Reading side chains at a minibinder interface

The starting design is a 63-residue minibinder, with two helices joined by a loop, set against a regulatory protein from Gammaproteobacteria.

Target sequence: MKSRTSEKAPCTQNLTLLRAQVAINDGNPDEAERLAKLALEELPPGWFYSRIVATSVLGEVLHCKGELTRSLALMQQTEQMARQHDVWHYALWSLIQQSEILFAQGFLQTAWETQEKAFQLINEQHLEQLPMHEFLVRIRAQLLWAWARLDEAEASGA

Starting design: MEPSEEFFRRFRRRFLRYLLKNPHLFNGDNAFIDDVIDIEVKIFLLKFQRFYKRWEKRRRRRR

Predicted complex (target, then binder):
Amino acid sequence: MKSRTSEKAPCTQNLTLLRAQVAINDGNPDEAERLAKLALEELPPGWFYSRIVATSVLGEVLHCKGELTRSLALMQQTEQMARQHDVWHYALWSLIQQSEILFAQGFLQTAWETQEKAFQLINEQHLEQLPMHEFLVRIRAQLLWAWARLDEAEASGA
Amino acid sequence: MEPSEEFFRRFRRRFLRYLLKNPHLFNGDNAFIDDVIDIEVKIFLLKFQRFYKRWEKRRRRRR
Repeated sequence: MKSRTSEKAPCTQNLTLLRAQVAINDGNPDEAERLAKLALEELPPGWFYSRIVATSVLGEVLHCKGELTRSLALMQQTEQMARQHDVWHYALWSLIQQSEILFAQGFLQTAWETQEKAFQLINEQHLEQLPMHEFLVRIRAQLLWAWARLDEAEASGA
Repeated sequence: MEPSEEFFRRFRRRFLRYLLKNPHLFNGDNAFIDDVIDIEVKIFLLKFQRFYKRWEKRRRRRR
């Protein structure tokens, strides 16, 4: 019996995006960018889920490179695409990333408002069981802690 | 068990359950739906590992 030598892997674009995520985690954002753009170029029109994943990776690449304003825009785009297609876990994940970026930029009120959108989405779409909920609670606590420190600094005048 | 190991074990279980209940998200029916779900679980675990590292780093600065 001849051995099967198929080169075609099932879920090619999904695997390419997994490799892109591994590259981000390994500290190789340029490789992650190349792989995400390759996936986007090869995705058929209407394959919205994988397009959402690729956009989320590109947002993370920009975050890794310190391009926070551009990363924020990509995370907003990811959220919009995810909401349009009822991909609620990516909408929620993207809102959480937007809050993190805004926090890093020092826009604490906007980060707070973005977290409120995420809590509202959890309530509206019944996402309480998703582990993103637990992370959202943690970043809420961190925001409150940061505000308490700012209030102390202003009060002391020191 | 380390607290982070327990967290990611719970995350894998909950997220996998969510995706299994929502197969319509993945471009219709195909023979590889289980593989697609497995790949997506891996992608999100990696995303949460990065998020957890940032969160831990920020938490340590709060001394």

The binder's long second helix lies across the target's helices, from around L18 to W145. Its first helix sits by target residues L130 to F135, and its loop reaches toward target W47 and Y49. All structures and outcomes here are model predictions, untested by experiment. Each mutant is built on, and compared with, the current lead, initially the starting design.

1. What happens with F11M, F44I and R62F, where F11 touches target P131, F44 sits among target H89, Y90, W93 and M132, and R62 meets target W145? The mutant ties in silico and is set aside. I44 keeps only Y90 and M132, while M11 adds target F135 and F62 adds target F103. Position 44 apparently can do without an aromatic ring.

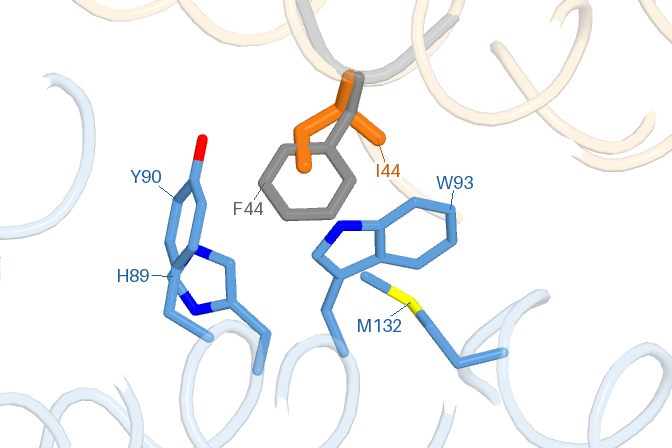
F44I beside target H89, Y90, W93 and M132, with the old side chain gray, the new one orange and target residues blue. The close-ups each come from a single predicted structure, whose polar contacts are dashed; a bond that most other predictions lack is treated as absent in the text.

2. N27 rests on target W47, and Y52 on target F135. How do N27D and Y52E fare? This pair outperforms the starting design in silico and becomes the current lead. D27 hydrogen-bonds to the target backbone at F48, Y49 and S50, and to the S50 side chain, while E52 forms a salt bridge with target R138. Aspartate suits the exposed backbone NH groups at a helix's start, though either substitution could explain the gain.

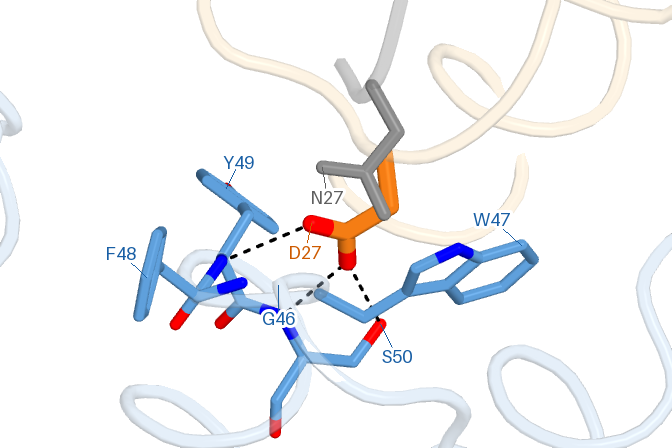
N27D beside target W47, F48, Y49 and S50.

3. What of F7E and E40Y, given that F7 now grazes target R138 and E40 hydrogen-bonds to target Y49 and Y90? In silico, the mutant underperforms by a wide margin. The binder shifts, E7 finds no lasting partner, and Y40 lies against target L18. Tyrosine may be too bulky for the glutamate's place, but F7E could also contribute.

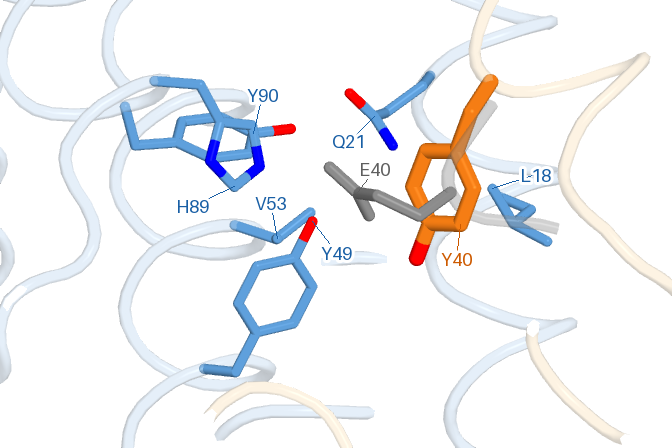
E40Y with target L18, Y49 and Y90.

4. N30 and R59 have no stable target contact, and R54 only brushes target Q97 and E100. What do N30A, R54K and R59E do? They leave performance level in silico and are not kept. A30 and E59 remain unengaged and K54 skims target H63, so there is probably little to gain or lose.

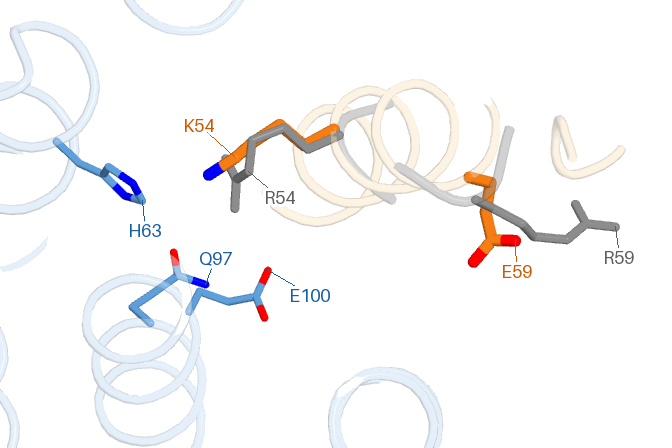
R54K and R59E, shown with target H63, Q97 and E100.

5. How does a mutant with D27N, F44A and E52R compare, when D27 bonds to target F48 through S50, F44 lies against target Y90 and W93, and E52 pairs with target R138? It underperforms severely in silico. N27 loses the hydrogen bonds, A44 scarcely reaches W93, and R52 gives up the salt bridge. Weaker acceptors, lost packing and charge repulsion are all plausible causes.

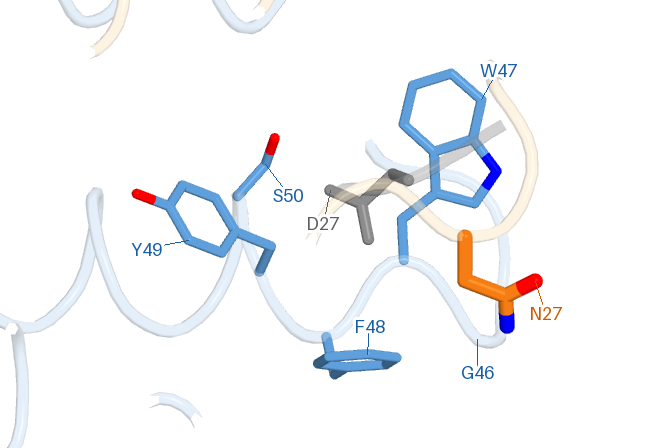
D27N next to target G46 through S50.

6. D27 bonds to the target backbone, while K47 bonds to target Q21, lies against target Y90 and W93, and pairs with target E60. What follows from D27F and K47H? The result is a large underperformance in silico. F27 has no lasting contact, and H47 reaches E60 and W93 but loses Q21 and the salt bridge. Phenylalanine cannot replace aspartate's hydrogen bonds, and histidine probably lacks lysine's reach and dependable charge.

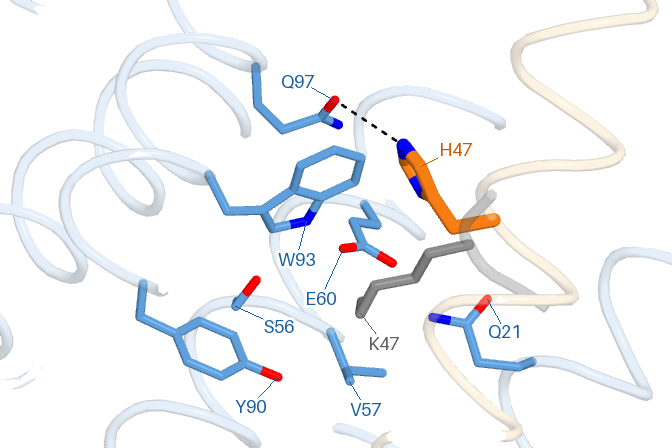
K47H among target Q21, E60, Y90 and W93.

7. What about R14G and R58T, where R14 bonds to the backbone of target Q129 and pairs with target E134, and R58 pairs with target E100? Together they underperform heavily in silico. G14 loses its contacts and T58 rests on target Q142, although binder R54 takes up E100. Lost charge pairing is a likely cost, and glycine may also loosen the first helix.

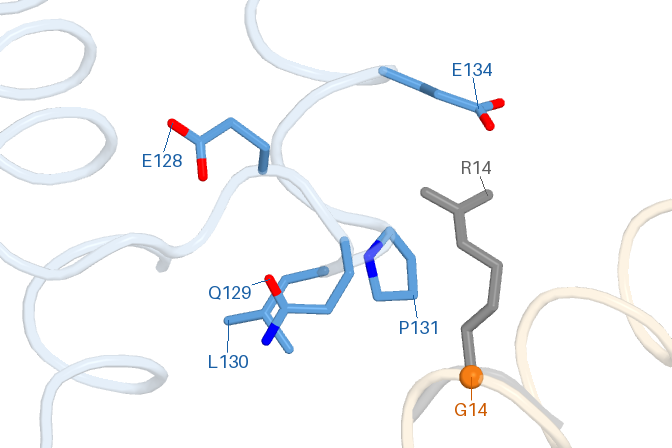
R14G near target Q129 and E134.

8. Y18 touches target H89 and L130, L19 touches H89 too, and E40 bonds to target Y49 and Y90. Where do Y18Q, L19F and E40N leave the design? It underperforms the current lead greatly in silico. Q18 turns to target D86 and V87, F19 has no stable partner, and N40 merely rests on Y49. Lost packing around H89 may dislodge the first helix, though no substitution is isolated.

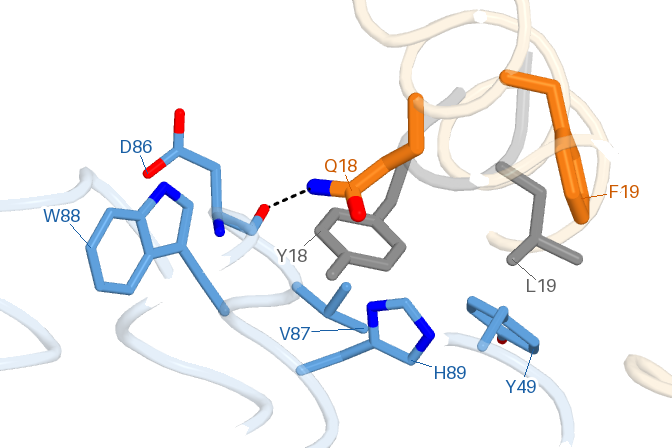
Y18Q and L19F near target D86, V87 and H89, with the old binder overlaid on the new pose.

9. How do F15L, I39F and L46F perform, with F15 against target H89 and L130 through M132, I39 against target C11, N14, L15 and L18, and L46 against target Q21, V22 and N25? In silico they underperform drastically. L15 of the binder keeps only H89, F39 moves toward target L17 and V53, and F46 adds target L18. Binder D27 also loses backbone bonds, suggesting that the resized side chains disturb the fit beyond their own sites.

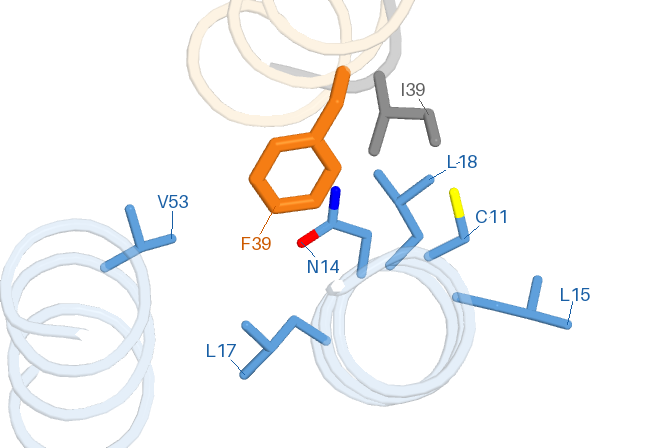
I39F among target C11, N14, L15, L17, L18 and V53.

10. F51 contacts target W93, E100, F135 and I139, and E52 pairs with target R138. What comes of F51L and E52H? The mutant matches the current lead in silico and is not adopted. L51 touches target I96, and H52 hydrogen-bonds to R138. Neither the ring nor the salt bridge seems indispensable.

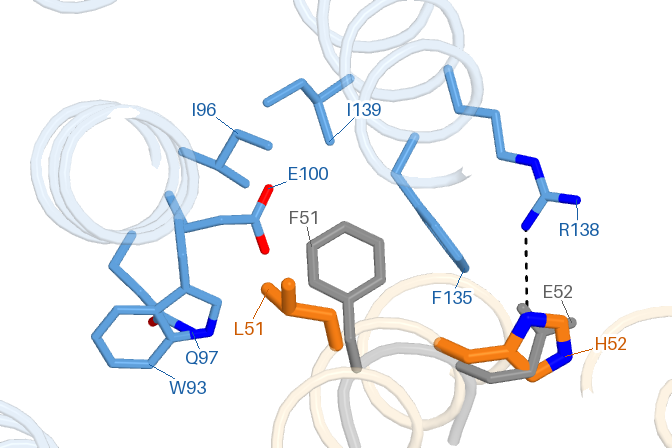
F51L and E52H with target W93, I96, F135 and R138.

11. What is the effect of F7Y, K42S and F51M, where F7 grazes target R138, K42 lies on target L18, and F51 sits between target W93 and I139? This combination underperforms in silico. Y7 and S42 keep the same partners, while M51 retains only target F135. Since position 51 accepts other losses of contact, the cause is unclear.

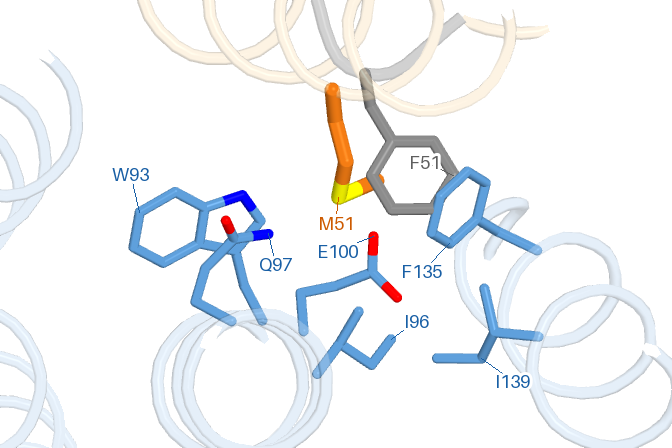
F51M near target W93, E100, F135 and I139.

12. F44 lies among target H89, Y90, W93 and M132, F51 reaches target W93 and F135, and R62 meets target Q142 and W145. How do F44M, F51L and R62M turn out? The mutant outperforms in silico and takes over as the current lead. M44 keeps all but H89, L51 contacts target I96, Q97, E100 and F135, and M62 rests on target W145 and A146. Flexible nonpolar side chains may settle more easily here, but the credit cannot be divided.

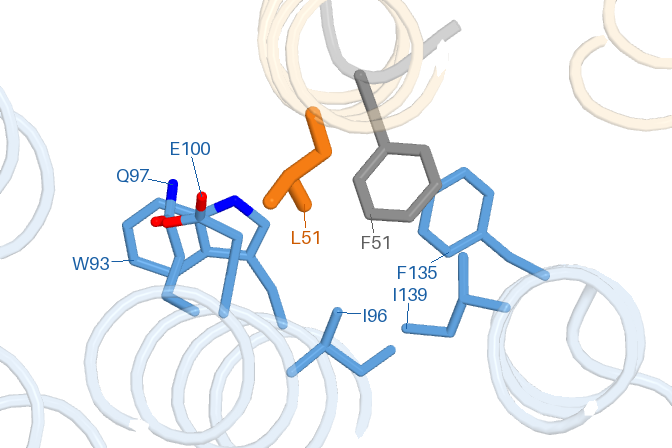
F51L among target I96, Q97, E100 and F135.

13. What do A31G and E40A bring, when A31 has no lasting contact and E40 bonds to target Y49 and Y90? Performance holds steady in silico, and the current lead stays. G31 remains unengaged, and A40 simply touches Y49. The glutamate's hydrogen bonds therefore look dispensable, so their loss alone is unlikely to explain mutants 3 and 8.

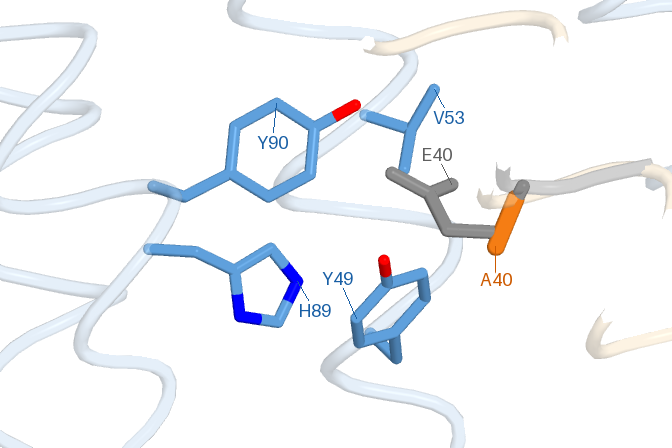
E40A beside target Y49 and Y90.

14. F11 touches target P131, W55 spans target E100, F103, I139 and Q142, and R59 now bonds to Q142. What results from F11Y, W55L and R59E? The trio underperforms in silico. Y11 gains a hydrogen bond to target E134 and E59 pairs with target R138, while L55 leaves E100 and F103 for target F135 and R138. The new polar contacts may not make up for tryptophan's broad surface.

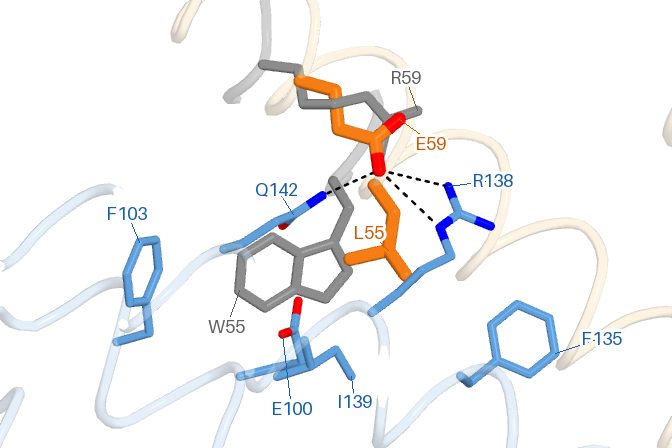
W55L and R59E with target E100, F103, R138 and Q142.

15. How do R10L and R14A compare, given that R10 pairs with target E134 and R14 bonds to the backbone of target E128 and Q129? The mutant underperforms the current lead in silico. L10 loses contact, A14 only skims the target's loop, and binder F7 comes away too. The arginines probably help tether the first helix.

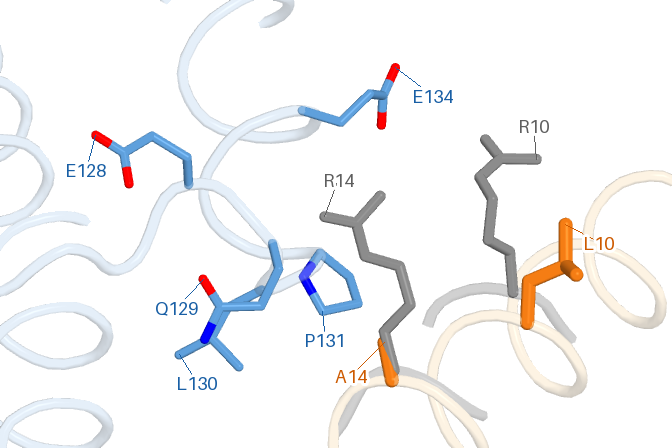
R10L and R14A near target E128, Q129 and E134.

16. E2 brushes target R138, and L51 contacts target I96, Q97, E100 and F135. What happens with E2F and L51N? They make no real difference in silico and are left out. F2 remains at the fringe, and N51 hydrogen-bonds to Q97 while still touching E100 and F135. This partly polar site seems to accept a polar residue too.

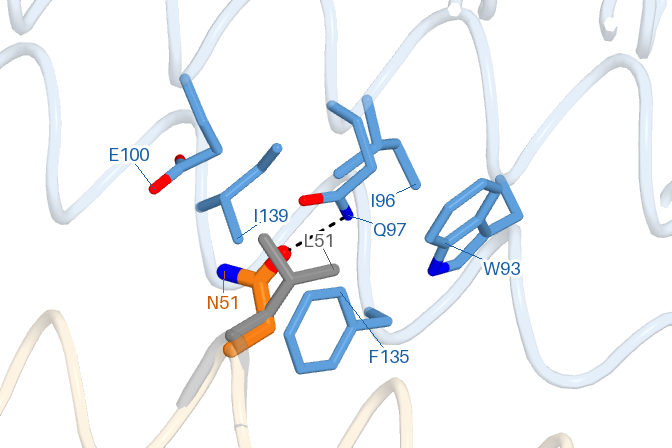
L51N beside target Q97, E100 and F135.

The best design overall is mutant 12, which carries N27D, F44M, F51L, Y52E and R62M and outperforms the starting design in silico.

Final design: MEPSEEFFRRFRRRFLRYLLKNPHLFDGDNAFIDDVIDIEVKIMLLKFQRLEKRWEKRRRRMR

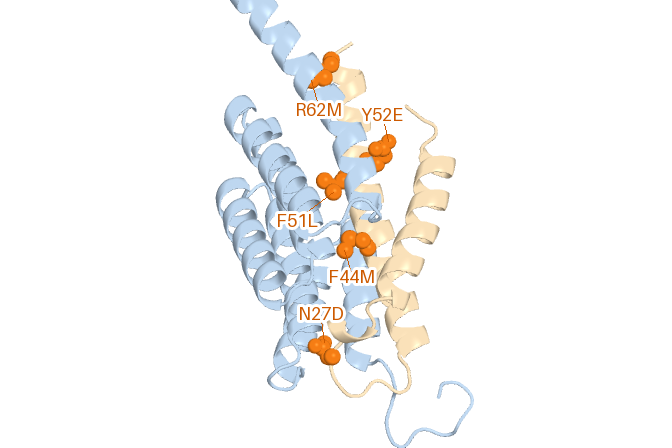
The whole final complex, with the target pale blue, the binder pale orange and side chains that differ from the start as orange spheres.

What does this target want from a binder? Because the substitutions come in groups, the advice for each position is an inference. The predictions favor aspartate at binder position 27, bonding to target F48 through S50, and lysine at 47, reaching target Q21 and E60. They also favor arginines at 10, 14 and 58, facing target E134, the E128–Q129 backbone and E100, and a hydrogen-bond acceptor at 52 for target R138.

For packing, the predictions favor binder F15 and Y18 near target L130, aliphatic residues at 39 and 46 along the target's N14–N25 stretch, and tryptophan at 55 by target F103. Position 44 suits a sizeable nonpolar side chain against target Y90 and M132, and methionine fits at 62 by target W145. Position 51 is more permissive, and 40 accepts alanine. Changes to avoid, as far as these predictions go, are replacing D27, stripping the first helix's arginines, shrinking 15, 44 or 55, and putting aromatic rings at 39, 40 or 46.